# Designing a minibinder against a RelE/ParE family toxin

The starting design is a 73-residue helical minibinder that rests its first and third helices on the target, a type II toxin-antitoxin RelE/ParE family toxin from Betaproteobacteria.

Target sequence: MNNLWRVQLTDRAEVDLISIKIWTTEKFGASQAAKYLEVITSALEDLMTGPEPIGSKSREEIGPNIRSLHVQRRGNKGRHLLVFKEARNQTIEVLRLLHDSMDLTRHSLESKIDQK

Starting binder: MTIFELLMSFLDDFSDVEDPEAKRRIEVLRKALEAADKAKDKMDDETRNNIFMKFLIILKNIIRFIREKEKKQ

The two are predicted to dock like this:
């Protein structure tokens, strides 16, 4: 059977990534922003193994079939969650990249409302 | 700012890298990103998202390559 899942960011998740790059560059400089991009991208690659990678959590409070995956791994730093759901055709749709201090229910619902 | 412009901004941060292979990979990706950005209005959302994810992984691998070269003393 097929072994790799496609991972796609929604328009709102792309905006989240832009905001993360801007903020991280401003606060910590370009080198640290690039290190963090590597951390985030590695977490996105973990989703290519399927919708339930190690460390992911169900987020039924946000909606059906919604899960999260923290980007932090052993040996790296991170404070963001990937909020995602399984979609058709072996696809993972990443809805948001939210700071782990945020209220997931409020910010995820705002993303759904703000989507075109 | 488009998501392709986002990735190009990361490449601009490595404009002073001296390693020839890193320079080559950066230039190849930059040209691909510029082409995709010019063509984005002709892409459906699924195609655009798939291409973005591919470029993101390539960018990550370039960043890792550069850092591994910097660690070799």
């Amino acid at each position: 059977m097929n072994n790799l899942w496609r991972v796609q960011l929604t328009d709102r998740a792309e905006v989240d990534l832009i905001s993360i790059k801007i903020w991280t560059t401003e606060k910590f400089g370009a080198s640290q922003a690039a290190k963090y991009l590597e951390v985030i991208t590695s977490a996105l690659e973990d989703l290519m193994t399927g919708p339930e990678p190690i460390g992911s959590k169900s987020r039924e409070e946000i909606g059906p079939n919604i899960r999260s995956l923290h980007v932090q791994r052993r040996g790296n730093k991170g404070r963001h969650l990937l909020v995602f759901k399984e979609a058709r055709n072996q696809t993972i749709e990443v809805l948001r990249l939210l700071h782990d201090s945020m209220d997931l229910t409020r910010h995820s619902l705002e993303s759904k409302i703000d989507q075109k | 700012m488009t998501i392709f412009e986002l990735l190009m901004s990361f490449l601009d941060d490595f404009s002073d890298v001296e390693d020839p292979e890193a320079k080559r990979r950066i230039e190849v990706l930059r040209k691909a990103l510029e082409a995709a950005d010019k063509a984005k209005d002709k892409m459906d959302d699924e195609t655009r998202n798939n291409i973005f994810m591919k470029f993101l992984i390539i960018l990550k691998n370039i960043i890792r390559f550069i850092r591994e070269k910097e660690k070799k003393q």

Binder helix 1 lies along target E14, L17, I18 and K21 and reaches A30 to L37. Helix 3 runs from the target strand around Q8 across the helical face spanning A34 to M48. Helix 2 makes no steady contact.

All structures and effects described here come from prediction rather than measurement, and real binding may differ. Each trial edits the baseline, the best design so far. Edited positions always belong to the binder.

## Along helices 1 and 3

Trial 1 changes N to R at position 49 and I to K at position 57. N49 rests on target Q8, and I57 on target E45 and M48. The predicted interface is plausibly as stable as before, so the baseline stands. R49 adds a salt bridge to target D11, while K57 loses M48; gain and loss may cancel.

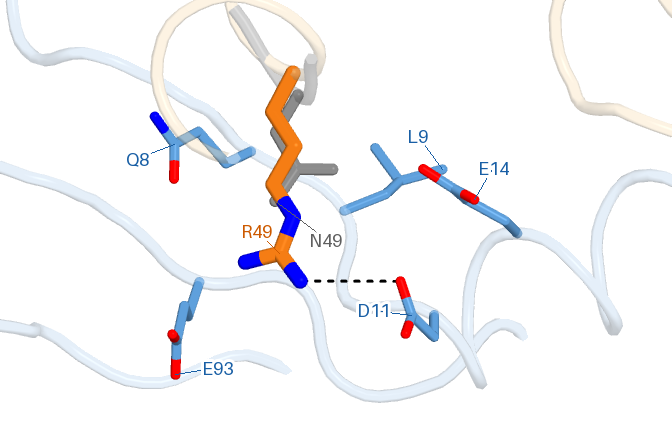
N to R at position 49 near target Q8, D11 and E14, with the old side chain gray, the new one orange and target residues blue. In every panel, a dashed line is a polar contact in that particular model; the text counts only contacts that most of the models share.

Trial 2 changes I to V at position 3 and M to L at position 53. I3 touches target E14, and M53 target V7 and L44. The predicted effect on binding is negative, and both edits are dropped. V3 keeps its contact, but L53 trades L44 for M48, and binder N50 loses its hydrogen bond to target Q8. Branched leucine may fit here less well than flexible methionine.

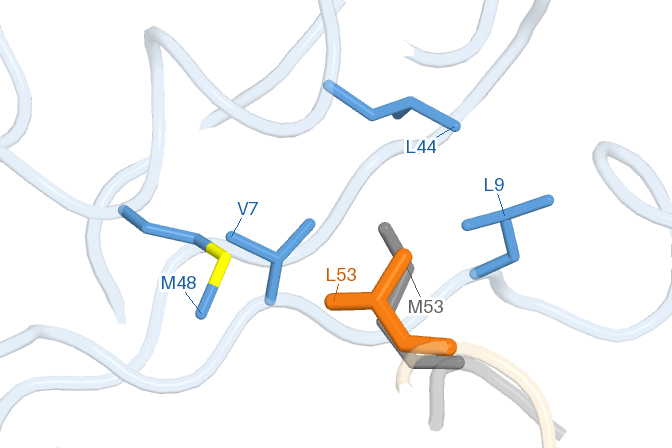
M to L at position 53, with target V7, L44 and M48.

Trial 3 changes F to Y at position 10 and K to Y at position 40. F10 lies against target K21, A33, A34 and L37; K40 has no lasting contact. In the model, the pair seems to favor complex formation, and both edits enter the baseline. Y10 keeps the same partners and Y40 stays off the target, so the contacts explain neither the gain nor which edit supplies it.

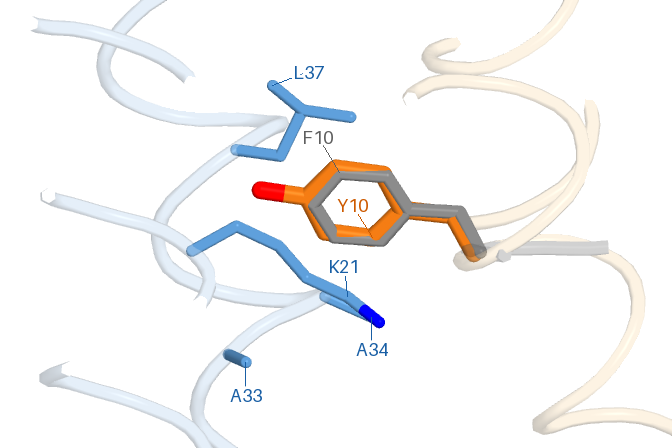
F to Y at position 10, with target K21, A33, A34 and L37.

Trial 4 changes I to K at position 57 and K to T at position 60. I57 touches target E45 and M48, while K60 lies along target E38 and T41 and forms a salt bridge with E45. This variant's predicted binding is on par with the baseline's, and it is set aside. K57 takes over the bridge and T60 meets target L37, E38 and T41, suggesting that either position can supply the charge.

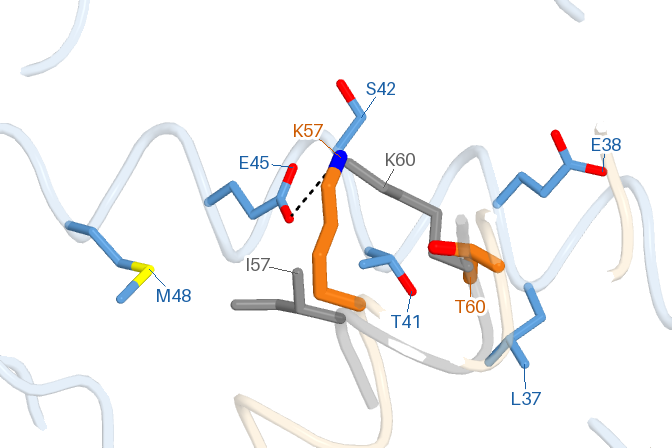
I to K at position 57 and K to T at position 60, with target E38, T41 and E45.

Trial 5 changes I to A at position 3, which touches target E14, and I to M at position 26, away from the target. The modelled interface is plausibly just as stable, and neither edit is kept. Even alanine reaches E14, so position 3 probably needs little bulk. M26 makes no steady contact.

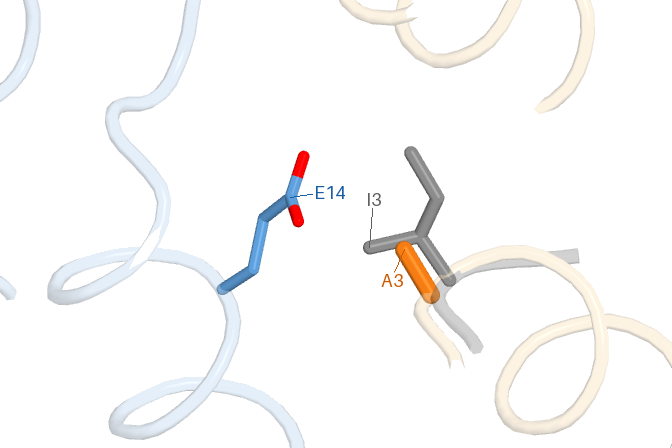
I to A at position 3, beside target E14.

Trial 6 changes E to T at position 46 and L to M at position 56. E46 forms a salt bridge with target R6, and L56 sits on target L37 and T41. The expected effect on binding is neutral, leaving the baseline in place. T46 gives up the bridge and only grazes target Q8, while M56 also reaches target L17. The extra hydrophobic packing may offset the lost charge pair.

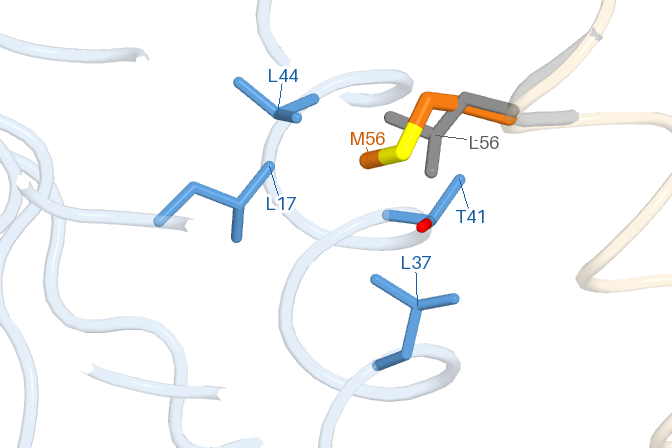
L to M at position 56, with target L17, L37 and T41.

Trial 7 changes E to I at position 46, the partner of target R6, and M to D at position 53, which rests on target V7. The prediction is that the pair strongly disfavors complex formation, and it is discarded. No reliable pose emerges, so new contacts cannot be read. Burying aspartate among hydrophobic side chains is a likely cost, though I46 may contribute.

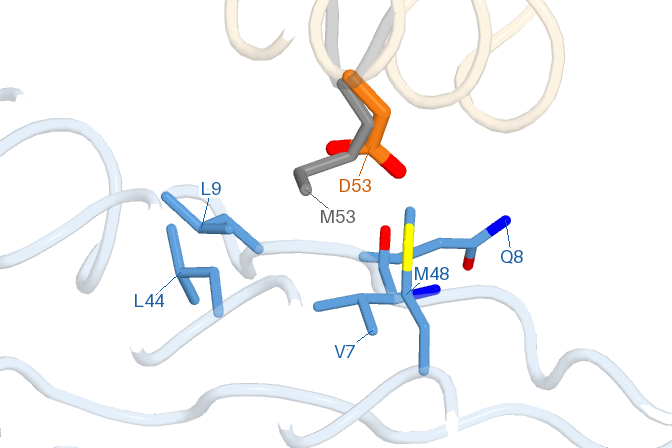
M to D at position 53, laid onto the earlier design's pose, with target V7, L44 and M48.

## The target's helical face

Trial 8 changes K to R at position 60 and I to F at position 63. K60 spans target E38, T41 and E45, and I63 touches target A34. Computed binding matches the baseline's, so the edits are left behind. R60 keeps the E45 salt bridge and hydrogen-bonds to target S42, while F63 extends to E38. This edge appears to accept larger side chains without rewarding them.

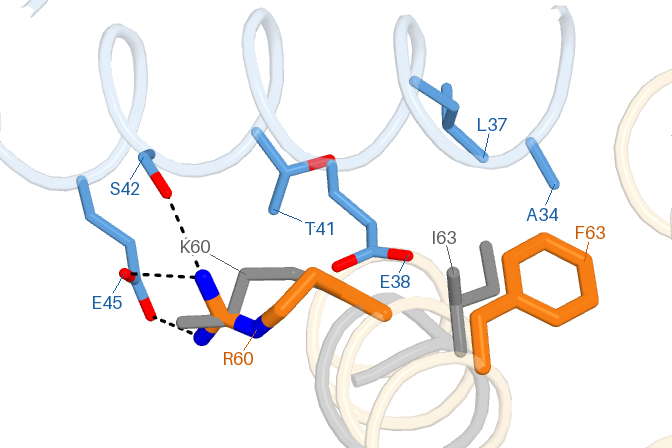
K to R at position 60 and I to F at position 63, with target A34, E38, S42 and E45.

Trial 9 changes Y to H at position 10, N to Q at 50, I to R at 63 and R to L at 64. Y10 covers target K21, A33, A34 and L37, and N50 brushes target R6 and Q8. I63 touches target A34, and R64 pairs with target E38. The predicted interface is plausibly far less stable, and the set is dropped.

H10 hydrogen-bonds to K21 but loses A33, Q50 rests on R6, and R63 takes over the E38 bridge as L64 withdraws. Binder L6, S9 and F14 also lose contacts, so loosened packing along helix 1 is a possible cause.

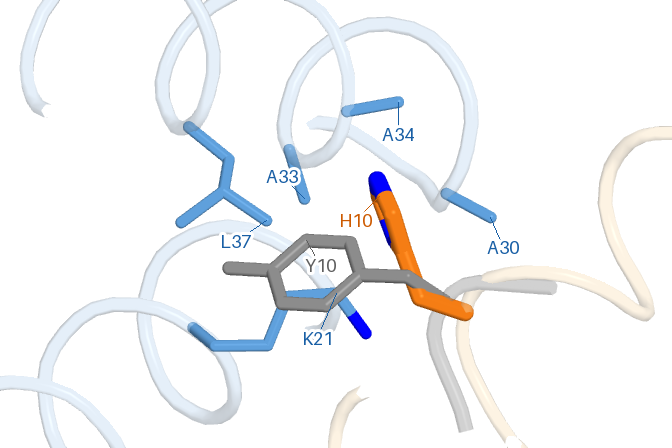
Y to H at position 10, with target K21, A33, A34 and L37.

Trial 10 changes E to Q at position 46, I to V at 57, I to F at 63 and R to E at 64. E46 and R64 form salt bridges with target R6 and E38; I57 touches target E45 and M48, and I63 target A34. The modelled effect on binding is neutral, and the baseline stays. Both bridges vanish, V57 loses M48, F63 adds E38, and E64 sits near that like charge. These bridges seem dispensable, perhaps because water screens them.

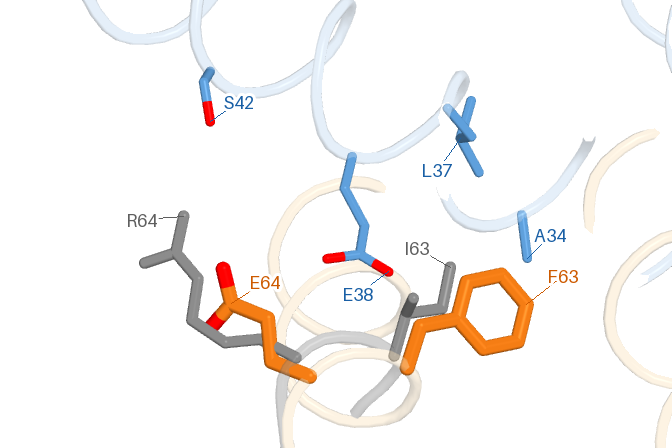
I to F at position 63 and R to E at position 64, with target A34 and E38.

Trial 11 changes L to I at position 6 and I to M at position 57. L6 nestles against target L17, I18 and K21, and I57 against target E45 and M48. The pair seems to strongly disfavor the predicted complex and is not kept. I6 loses L17, and M57 trades M48 for target T41. Since earlier variants give up that M48 contact without evident cost, suspicion falls on isoleucine's different branching at position 6.

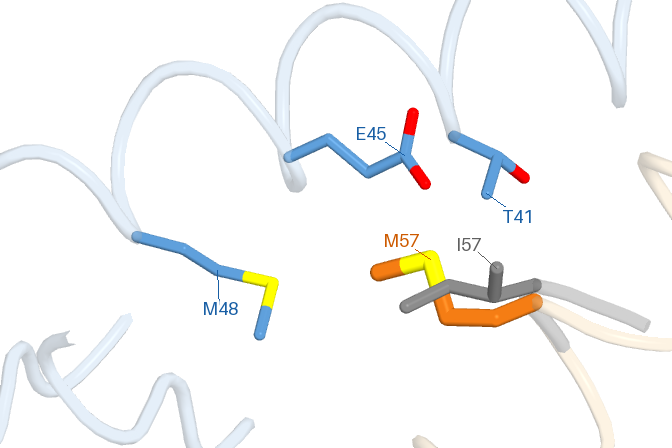
I to M at position 57, with target T41, E45 and M48.

## The target strand and neighboring helices

Trial 12 changes N to D at position 50 and M to Q at position 53. N50 lightly touches target R6 and Q8, and M53 lies on target V7. This variant's expected binding is much weaker than the baseline's, and it is discarded. D50 forms a salt bridge with R6, while Q53 hydrogen-bonds to the V7 backbone and touches target M48. A polar amide probably replaces methionine poorly in these hydrophobic surroundings.

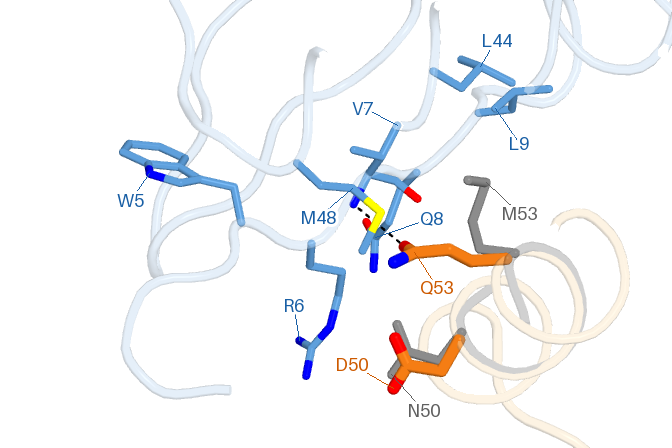
N to D at position 50 and M to Q at position 53, with target R6, V7 and M48.

Trial 13 changes M to I at position 1, N to V at 49, F to M at 52 and L to I at 56. M1 touches target I18, N49 target Q8, and L56 target L37 and T41; F52 skims target L9 and L17. The computed interface is plausibly much less stable, so the baseline holds. The model cannot place this binder with confidence. Beta-branched valine and isoleucine may strain helix 3, but no edit can be singled out.

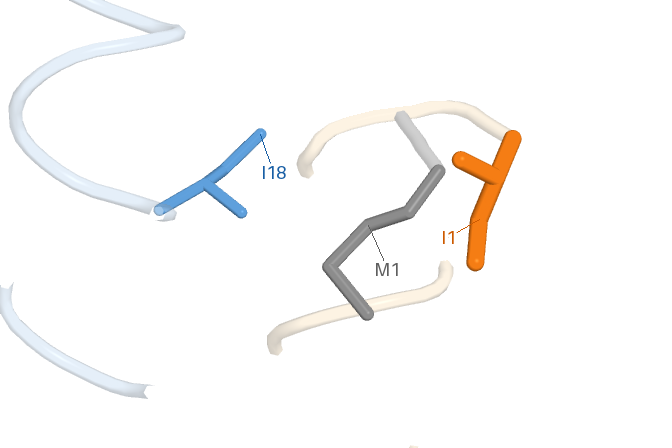
M to I at position 1, laid onto the earlier design's pose, beside target I18.

Trial 14 changes K to Q at position 23, D to A at 45, N to S at 49 and N to D at 50. The first two have no steady target contact; N49 rests on target Q8, and N50 grazes target R6 and Q8. The predicted effect on binding is neutral, and none is retained. S49 hydrogen-bonds to the target L9 backbone, and D50 again pairs with R6. Tolerance of D50 points to Q53 as the problem in trial 12.

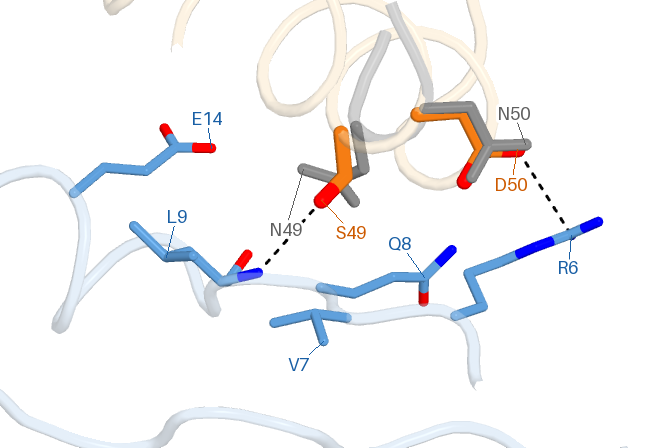
N to S at position 49 and N to D at position 50, with target R6, Q8 and L9.

Trial 15 changes Y to W at position 10 and I to R at position 57. Y10 contacts target K21, A33, A34 and L37, and I57 target E45 and M48. As modelled, the edits seem to disfavor complex formation strongly, and both are dropped. R57 keeps its partners and gains a salt bridge to E45. W10 reaches target L17 but leaves both alanines, and binder S9 loses its hydrogen bond to K21. Tryptophan may be too bulky here.

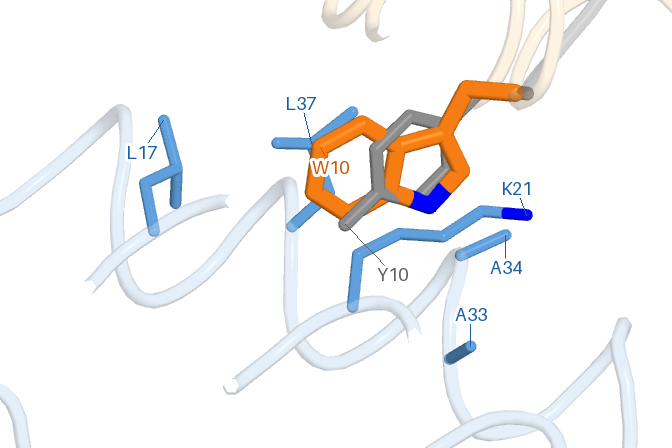
Y to W at position 10, with target L17, K21, A33, A34 and L37.

## The margins and middle of the interface

Trial 16 changes R to M at position 64 and R to Q at position 67. Both arginines form salt bridges with target E38, and R67 also touches target K35. The variant's predicted binding is level with the baseline's, which remains. M64 lies against E38 and Q67 just brushes K35. With both bridges gone, this end of helix 3 appears to depend little on charge.

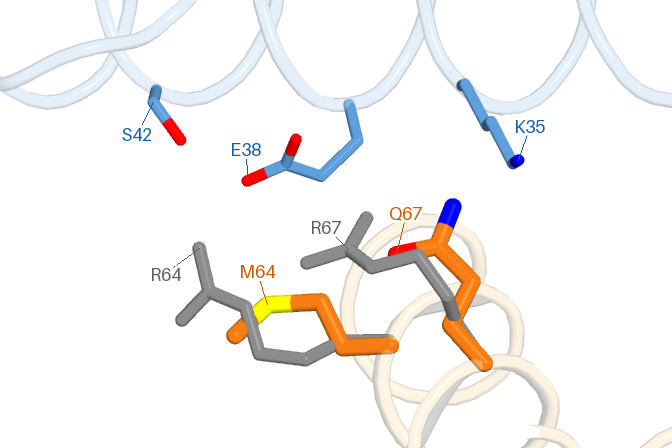
R to M at position 64 and R to Q at position 67, with target K35 and E38.

Trial 17 changes I to P at position 3, next to target E14, and N to D at position 50, lightly touching target R6 and Q8. The expected interface is plausibly as stable as before, and the edits are set aside. P3 still meets E14, and proline is often tolerated in a helix's first turn. D50 bridges to R6, again without a clear gain.

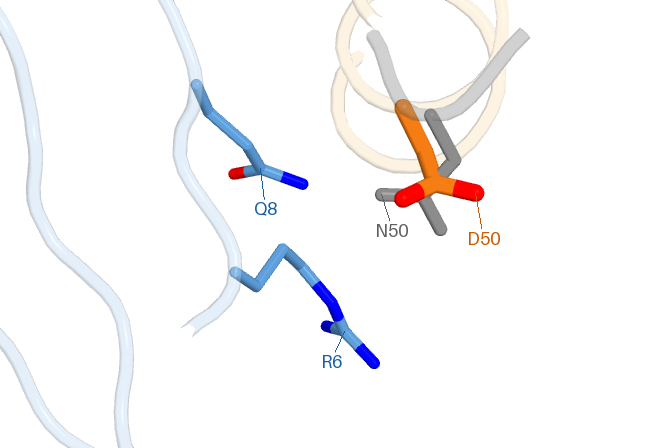
N to D at position 50, with target R6 and Q8.

Trial 18 changes Y to F at position 10, E to I at 46, L to A at 59 and R to H at 64. Y10 sits among target K21, A33, A34 and L37, and L59 also touches L37. E46 and R64 pair with target R6 and E38. The computed effect on binding is strongly negative, and the set is discarded.

F10 keeps the ring's contacts, I46 and A59 lose the target, and H64 only skims E38. Reduced cover over L37 is a plausible cause, although I46 also appears in the large setback of trial 7.

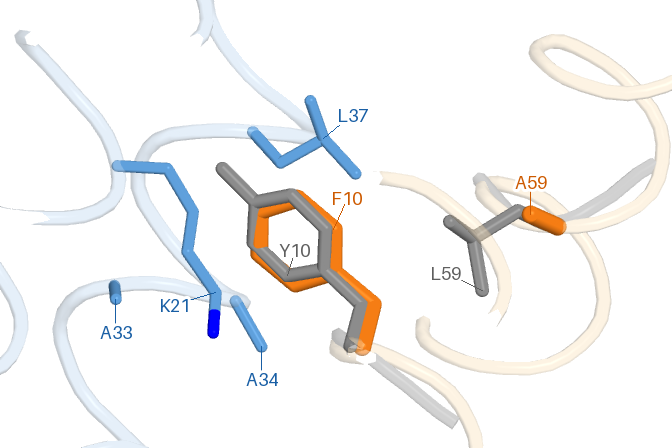
Y to F at position 10 and L to A at position 59, with target K21, A34 and L37.

Trial 19 changes T to N at position 2, E to K at 27, L to V at 33 and N to D at 50. Only N50 meets the target, faintly, at R6 and Q8. The set seems to favor complex formation in the prediction and becomes the baseline.

D50 now combines its R6 salt bridge with a hydrogen bond to Q8, and binder E46 and N49 gain backbone-mediated hydrogen bonds to the strand. N2 grazes target I18, while K27 and V33 stay off the target. D50 brings no gain in earlier trials, so the other edits may help by subtly reseating the helices.

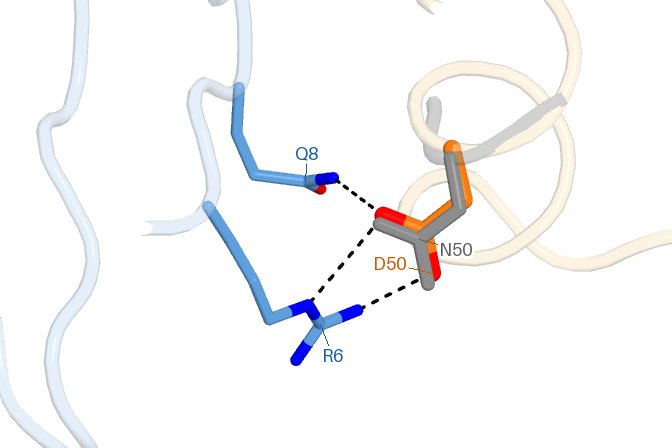
N to D at position 50, with target R6 and Q8.

## What the target wants

The best design comes from trial 19. It carries N2, Y10, K27, V33, Y40 and D50, has a confidently modelled interface, and is predicted to bind better than the start.

Final binder: MNIFELLMSYLDDFSDVEDPEAKRRIKVLRKAVEAADKAYDKMDDETRNDIFMKFLIILKNIIRFIREKEKKQ

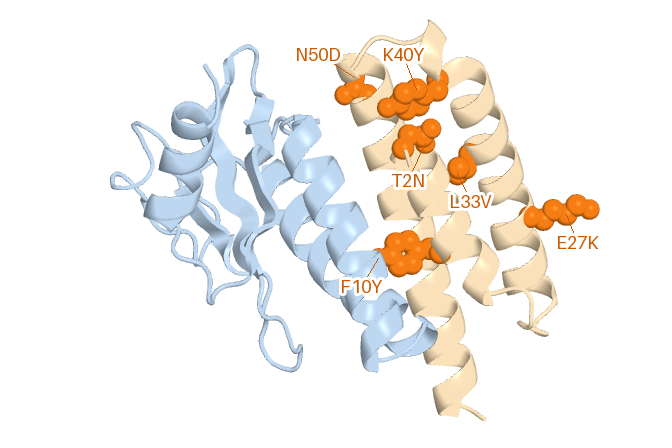
The whole final complex, with the target pale blue, the binder pale orange and side chains that differ from the start as orange spheres.

The predictions favor a hydrophobic center, although edits come in groups and each position's role is inferred. Binder M53 fits among target V7, L44 and M48. A medium aromatic ring at position 10, tyrosine in the best design, covers target K21, A33, A34 and L37. Leucine at 6 reaches target L17, while leucines at 56 and 59 cover L37, with methionine also tolerated at 56.

Along the target strand, the predictions favor polar partners, with binder E46, N49 and D50 facing target R6, Q8 and the L9 backbone. A positive side chain at 57 or 60 suits target E45. Positions 3 and 64 are permissive, and extra salt bridges alone promise little.

The models argue against polar or branched replacements at 53, histidine or tryptophan at 10, isoleucine at 6 or 46, and shrinking 59. Above all, they favor preserving the shape of the hydrophobic center.